Mutations in a nanobody designed against a ribonuclease P protein

The target is the ribonuclease P protein component from Actinomycetes.

Target sequence: MLAQQHRMRASAQFSATTRSGARSGRRNLVLYTAKTGEEPTIIGFIVSKAVGNAVTRNKTKRRLRDIIAPFVAENPTGYRVVVRALPPAASAPYTDLETDLTSALATTLKKLGATAREEL

Starting nanobody, numbered sequentially along the chain: QVQLQESGGGLVQAGGSLRLSCAASGRTYSIKSMGWYRQAPGKEREFVATIIMGKIRLYADSVKGRFTISRDNAKNTVYLQMNSLKPEDTAVYYCAAIAIYYSGSGDYYTYQRYWGQGTQVTVSS

Structure prediction before any mutation:
Amino acid sequence: MLAQQHRMRASAQFSATTRSGARSGRRNLVLYTAKTGEEPTIIGFIVSKAVGNAVTRNKTKRRLRDIIAPFVAENPTGYRVVVRALPPAASAPYTDLETDLTSALATTLKKLGATAREEL
Amino acid sequence: QVQLQESGGGLVQAGGSLRLSCAASGRTYSIKSMGWYRQAPGKEREFVATIIMGKIRLYADSVKGRFTISRDNAKNTVYLQMNSLKPEDTAVYYCAAIAIYYSGSGDYYTYQRYWGQGTQVTVSS
Repeated sequence: MLAQQHRMRASAQFSATTRSGARSGRRNLVLYTAKTGEEPTIIGFIVSKAVGNAVTRNKTKRRLRDIIAPFVAENPTGYRVVVRALPPAASAPYTDLETDLTSALATTLKKLGATAREEL
Repeated sequence: QVQLQESGGGLVQAGGSLRLSCAASGRTYSIKSMGWYRQAPGKEREFVATIIMGKIRLYADSVKGRFTISRDNAKNTVYLQMNSLKPEDTAVYYCAAIAIYYSGSGDYYTYQRYWGQGTQVTVSS
């Protein structure tokens, strides 16, 4: 369960993150990350009607929330992340969503200078 | 339950290298991050490095460029390659893991952090 303190709610937070955050796109999603210092990490999801009906949108949002949970657990402060689902996400296997979210997040963290060094 | 066992610690001269290993056993399919913390005598345990979801690597500023974390998923083992060691790296190094448990219906999850017993690293000047 993503605790209340880690849920992005304000439209201004979504706009600020998507406008000026580091961005990375994949087949099933676009991900935006901003660094905030010591504020609680908050995660926002954008799952529009283009993804599907309410049941499909809720399932898609739940899967993405579950996938990013390890990141929030390790980084309870310092980030705002917005995950925007794309239409293919509705029918994607969970493992494809996991690969897309994880690789997009890694890319945005590298762009922000939050990762240390390259693997050899 | 998850158990973590560290190995590879020891005594090394400044400028030297060590490779720590941490093997996970038990319900390892639930592990979503593994990493390393350290504690010097009289100090608080501090973050060193973690690998999240098998791909995202984060490091403390004090070890960036010198330490590399990696994971072998088939062996459920995480490694810490420590190069250019300094006396201030002297500490007990603890393996840590986060396991995440998802509900069968998919509406919630819980998580648990696990710790190893620690392995001593001593860097002499």

All structures and binding outcomes here are computed predictions rather than measurements.

I98L, in CDR3, is predicted to make the binder more potent, and this variant becomes the working design. Isoleucine lies against target A73 and E74 on a helix, whereas leucine meets only E74, and binder T50 loses its hydrogen bond to that glutamate. These contacts do not explain the gain.

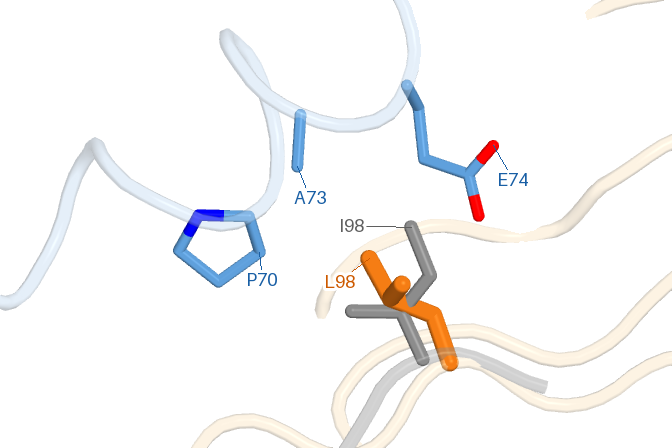
I98L beside target P70, A73 and E74, with the old side chain gray, the new one orange and target residues blue. These views use one predicted model apiece and draw its polar contacts as dashes; the text follows the consensus of the predictions, so the two can differ.

R57H, in CDR2, is predicted to preserve the affinity of the working design and is not adopted. Arginine grazes target T115, while histidine rests against R117 in a target loop. Neither contact appears to matter much.

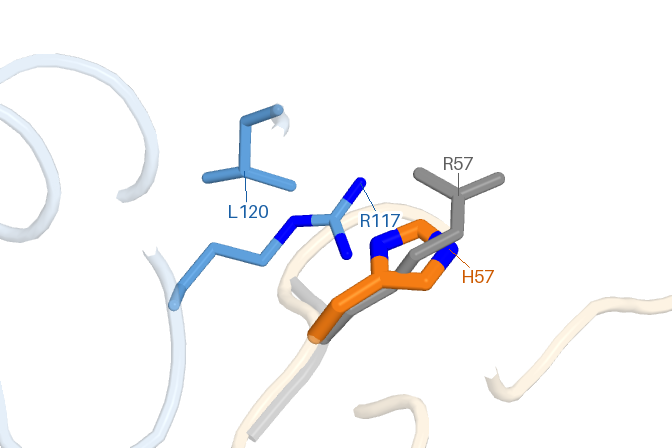
R57H with target R117 and L120.

The binder with Y108F, in CDR3, is a comparable predicted hit, so the working design stands. With or without its hydroxyl, the ring only brushes target M1. A backbone hydrogen bond between binder D107 and target M1 disappears at no evident cost.

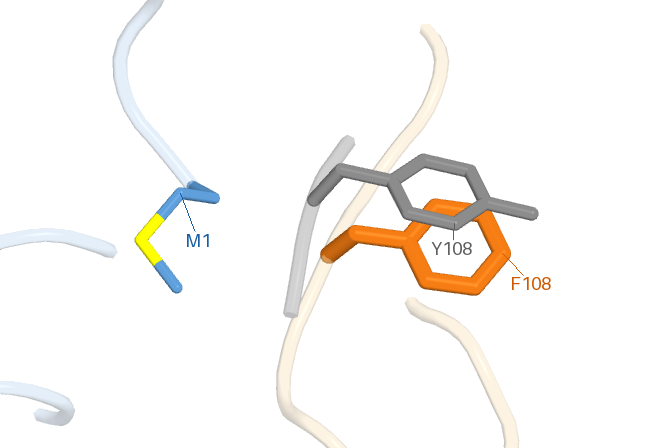
Y108F with target M1.

With S33H+I56H+Y109F, one mutation in each CDR, predicted binding weakens sharply. In the working design, binder S33 hydrogen-bonds to target E74, binder I56 sits against target L105 and A106, and binder Y109 covers target M1, L2 and A69. The variant cannot be placed reliably, and the loss cannot be assigned to one mutation.

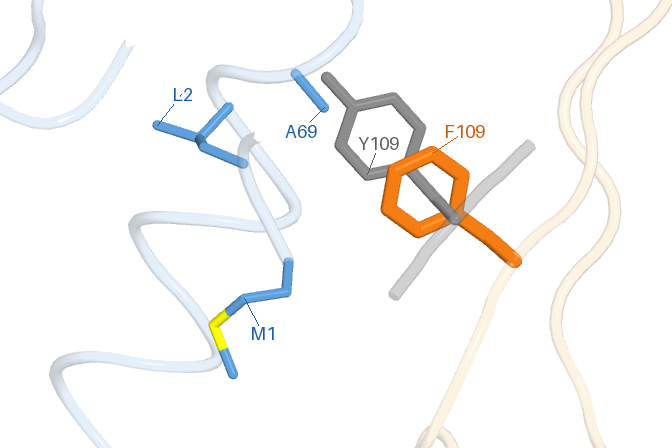
Y109F overlaid on the earlier design's pose, with target M1, L2 and A69.

Once I52W+M53F+I56Y is in CDR2, affinity is expected to be much lower. The original side chains make largely nonpolar contacts across target P70, F71, E74, T102, L105 and A106. The aromatic replacements may together be too bulky for this helical surface, although there is no dependable model of the complex to confirm it.

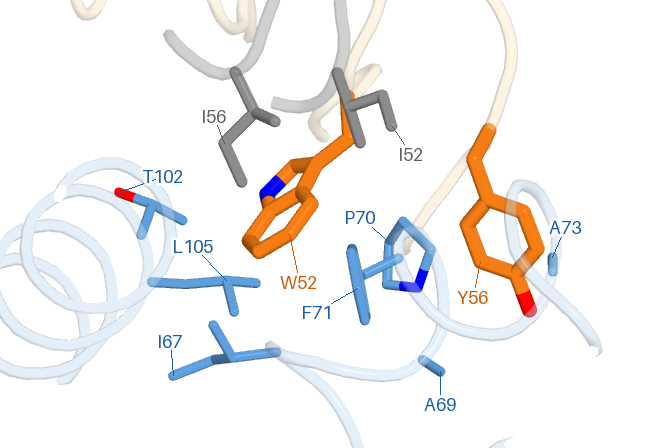
I52W and I56Y with target residues including P70, F71, T102 and L105.

The binder with L98F is predicted to underperform the working design by a wide margin. Leucine contacts target E74, while phenylalanine contacts A73 instead. Since both leucine and isoleucine fare better, this CDR3 site probably suits an aliphatic side chain more than a large, rigid ring.

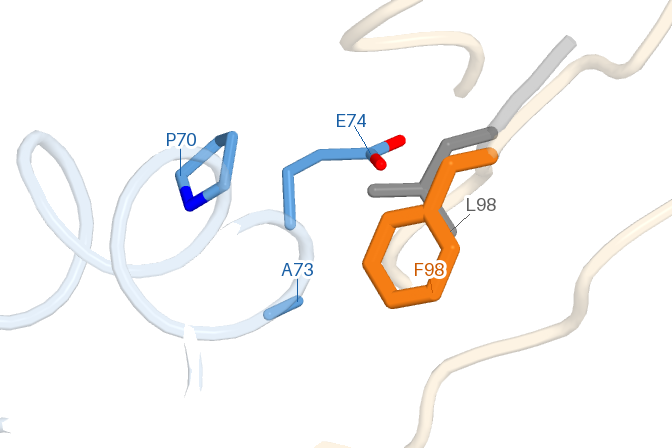
L98F with target P70, A73 and E74.

K32Y+S33N, in CDR1, renders the binder far less potent in the prediction. Binder K32 normally lies along target P70, and the hydroxyl of binder S33 bonds to target E74. Bulkier side chains could disturb either contact, but the variant's position on the target is uncertain.

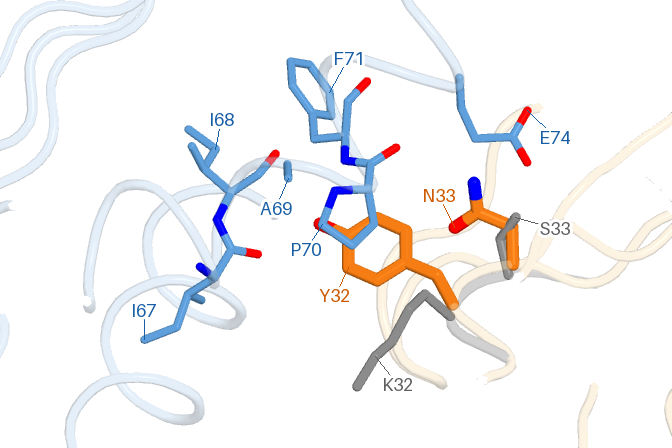
K32Y and S33N overlaid on the earlier design's pose, with target I67 through F71 and E74.

K32G, compared with the working design, is predicted to reduce affinity. Glycine scarcely reaches target P70, suggesting that the hydrocarbon stem of lysine supplies useful packing. Binder I100 also loses contact with target A69, binder D107 loses its backbone bond to target M1, and binder E46 approaches the similarly charged target E119.

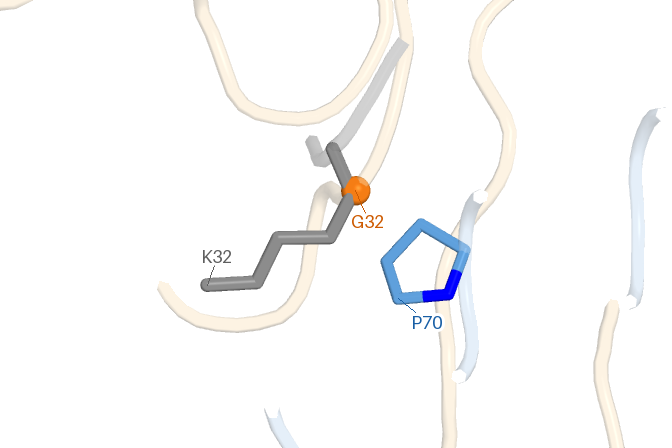
K32G with target P70.

The binder with S33P+K55R is a much weaker predicted hit than the working design. Proline removes the CDR1 hydroxyl that bonds to target E74 and restricts the backbone, while arginine replaces a CDR2 lysine resting on target T102. No reliable complex emerges, and the two effects cannot be separated.

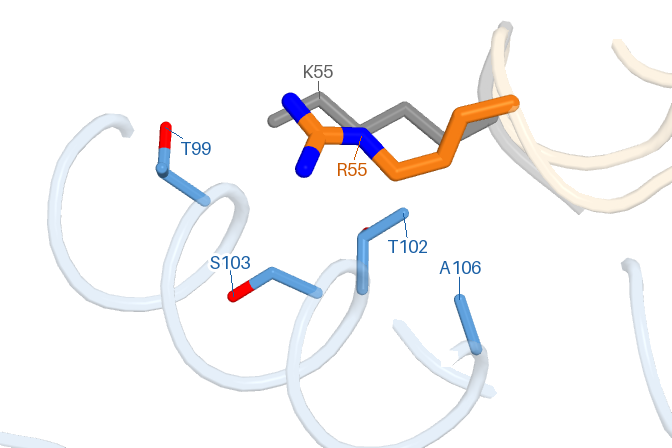
K55R with target T99, T102, S103 and A106.

With K55T+I56E+G106E, modelled binding weakens greatly. Before mutation, binder K55 contacts target T102, binder I56 contacts target L105 and A106, and G106 in CDR3 skims target M1 and R62. A carboxylate at binder position 56 would plausibly be costly against nonpolar neighbours, but the variant has no trustworthy pose and its other mutations may contribute.

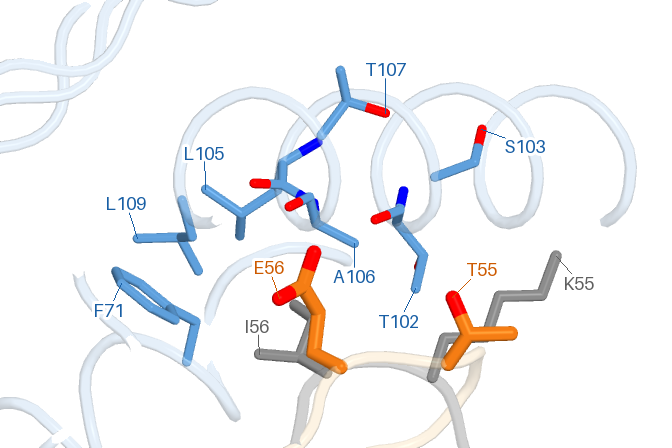
I56E and K55T overlaid on the earlier design's pose, with target residues including T102, L105, A106 and L109.

Once I56T alone is in the sequence, predicted affinity is much lower. Threonine keeps the branching of isoleucine but is smaller and polar, and the binder can no longer be placed with confidence. The patch formed by target L105 and A106 therefore seems to need a hydrophobic partner in CDR2. The working design still carries only I98L.

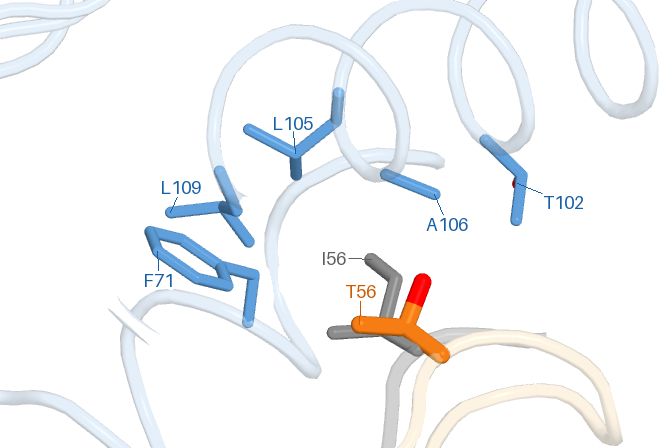
I56T overlaid on the earlier design's pose, with target F71, T102, L105, A106 and L109.

The binder with I100P+Y108T is predicted to outbind the working design, and both CDR3 mutations are carried forward. Binder I100 contacts target A69 and P70, and binder Y108 brushes target M1, but neither replacement touches the target consistently. Instead, binder L98 and Y111 gain contact with target P70, and binder Y109 takes over from Y102 in hydrogen-bonding to target D66. Binder D107 loses its backbone bond to target M1. The pair may reshape the loop so that neighbouring side chains fit the helix better, though neither mutation is tested alone.

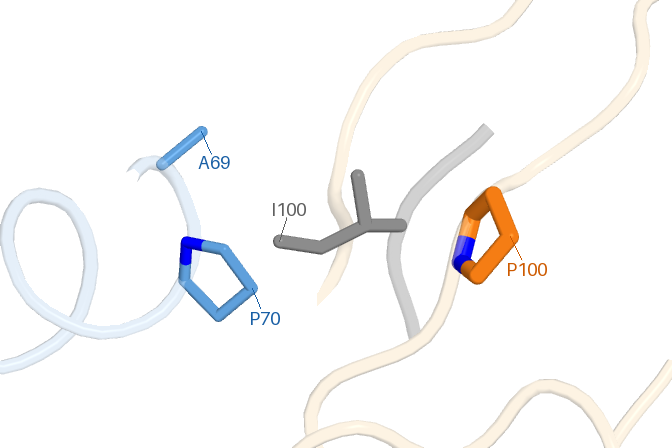
I100P with target A69 and P70.

R57H, on this new background, leaves the binder neither more nor less potent in the prediction, and the working design is unchanged. Arginine now has no persistent target contact and histidine only grazes target T115, consistent with a peripheral position.

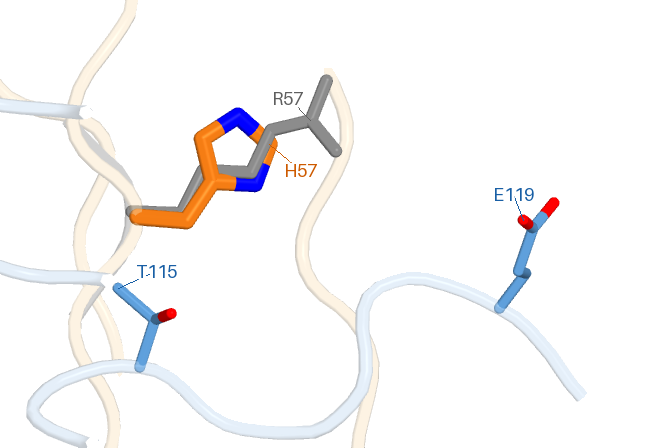
R57H with target T115 and E119.

L58H+Y111I is predicted to reduce affinity relative to the working design. The binder adopts a different pose. Position 58 in CDR2 moves from target T115 to R63, D66 and Y94, hydrogen-bonding to D66, while position 111 in CDR3 moves from target A69 and P70 to T102. Losing the tyrosine ring may loosen the original arrangement, or the histidine may favor the new one.

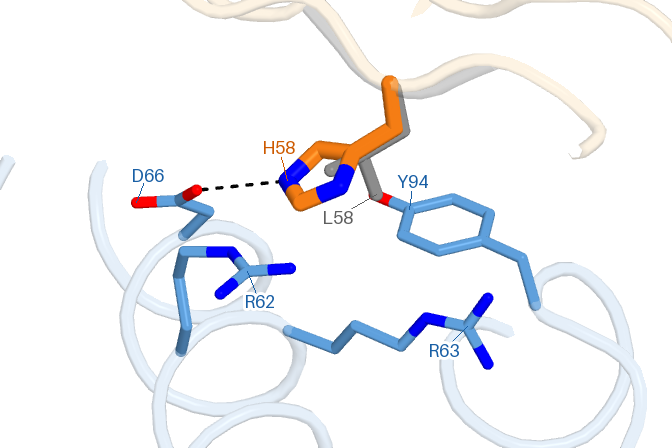
L58H with target R62, R63, D66 and Y94, with the old binder overlaid on the new pose.

The binder with I52L+R57H+G104S is a stronger predicted hit and becomes the working design. In CDR2, leucine at position 52 keeps the contacts with target F71 and E74 and adds P70. Binder position 57, and position 104 in CDR3, make no lasting target contact before or after. A closer fit of leucine, which branches farther from the backbone, is a plausible explanation, but no variant isolates it.

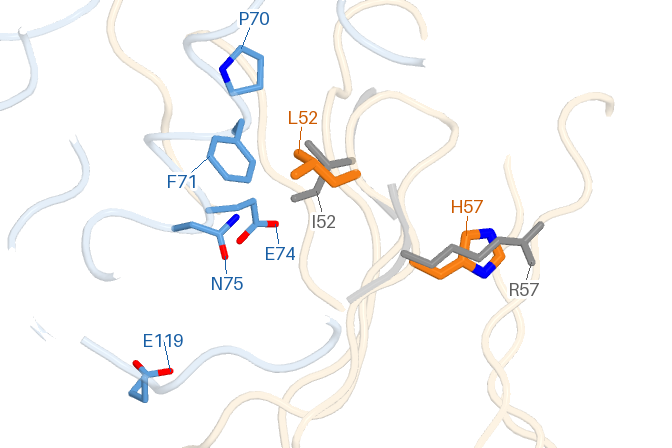
I52L and R57H with target P70, F71, E74, N75 and E119.

With S33Y+L52S+Y59N, computed binding falls steeply. Tyrosine replaces the small serine bonded to target E74, serine replaces the leucine spanning target P70, F71 and E74, and asparagine replaces a CDR2 tyrosine that just reaches target R117. Crowding and lost hydrophobic surface could both contribute, though the modelled complex is too uncertain to tell.

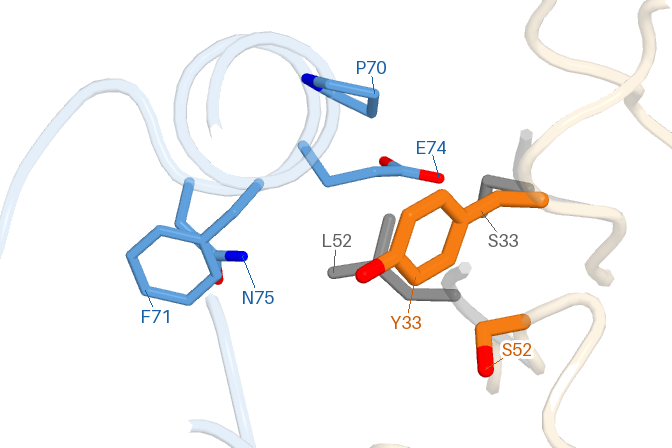
L52S and S33Y overlaid on the earlier design's pose, with target P70, F71, E74 and N75.

Once L52I+K55R+L98I is in the sequence, affinity is expected to be lower. Both isoleucines lose the contact that the leucines make with target P70, and arginine keeps target T102 and S103 but loses A106. Binder S33 and Y111 also lose packing against target E74 and A73, respectively. New contacts, including a hydrogen bond from binder Y37 to target E74, evidently do not compensate. The result fits a preference for leucine at both sites, although K55R may share the cost.

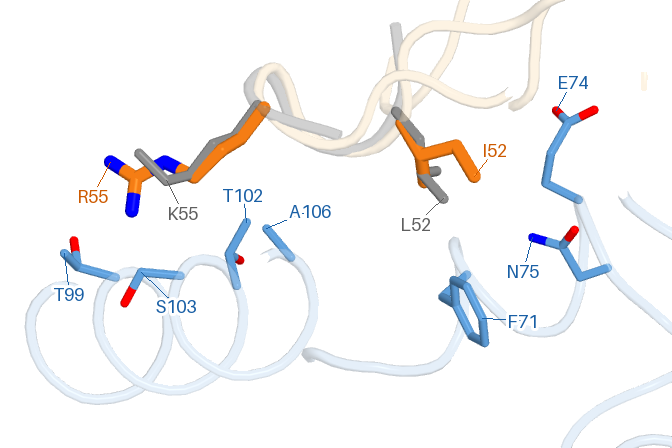
K55R and L52I with target residues including F71, E74, T102, S103 and A106.

The binder with K32Y alone is predicted to fall far short of the working design. Here the CDR1 lysine both lies against target P70 and forms a salt bridge with target E98. Tyrosine lacks the charge and yields no dependable pose. Glycine, also uncharged, costs less on an earlier background, so the bulk of the ring probably matters too.

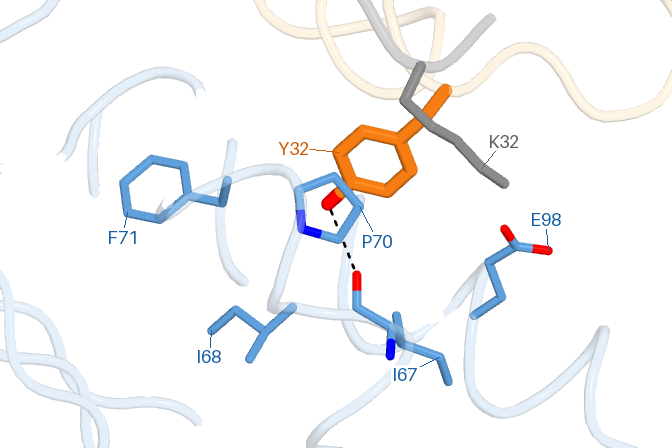
K32Y with target I67, I68, P70, F71 and E98.

The best design overall carries I52L+R57H+L98 from I98L, together with I100P+G104S+Y108T. It is predicted to bind far better than the starting nanobody, and its interface is modelled with confidence.

Final sequence: QVQLQESGGGLVQAGGSLRLSCAASGRTYSIKSMGWYRQAPGKEREFVATILMGKIHLYADSVKGRFTISRDNAKNTVYLQMNSLKPEDTAVYYCAALAPYYSSSGDTYTYQRYWGQGTQVTVSS

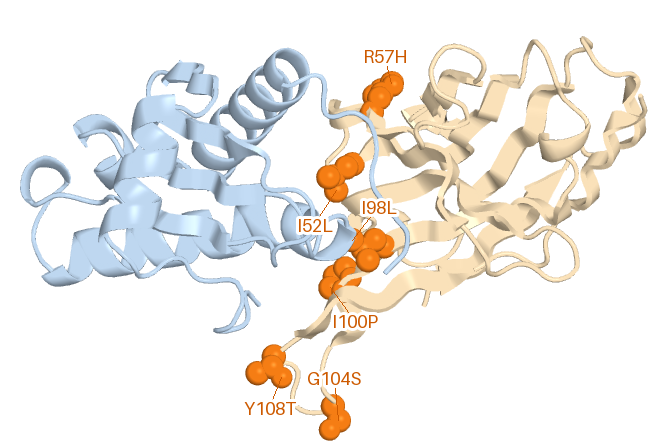
The final complex, with the target pale blue, the binder pale orange and side chains that differ from the start as orange spheres.

The predictions favor a binder that covers the target's helical surface with medium-sized hydrophobic side chains. Binder L52, M53 and L98, joined by the ring of Y111, gather around target P70 and extend to A69, F71 and A73. Binder I56 covers target L105, A106 and L109, with binder K55 alongside on target T102, S103 and A106. Polar groups meet the target's acidic residues: binder K32 pairs with target E98, binder S33 and R113 with target E74, and binder Y109 with target D66. In CDR3, P100 and T108 are favored together, apparently through loop shape, while binder position 57 accepts arginine or histidine.

The predictions disfavor tyrosine or glycine at binder position 32, threonine at 56 and phenylalanine at 98. On the less direct evidence of combined mutations, they also favor keeping the small serine at 33 and the tyrosine at 111, and avoiding bulky aromatic residues at 52, 53 and 56 or polar ones at 52 and 56.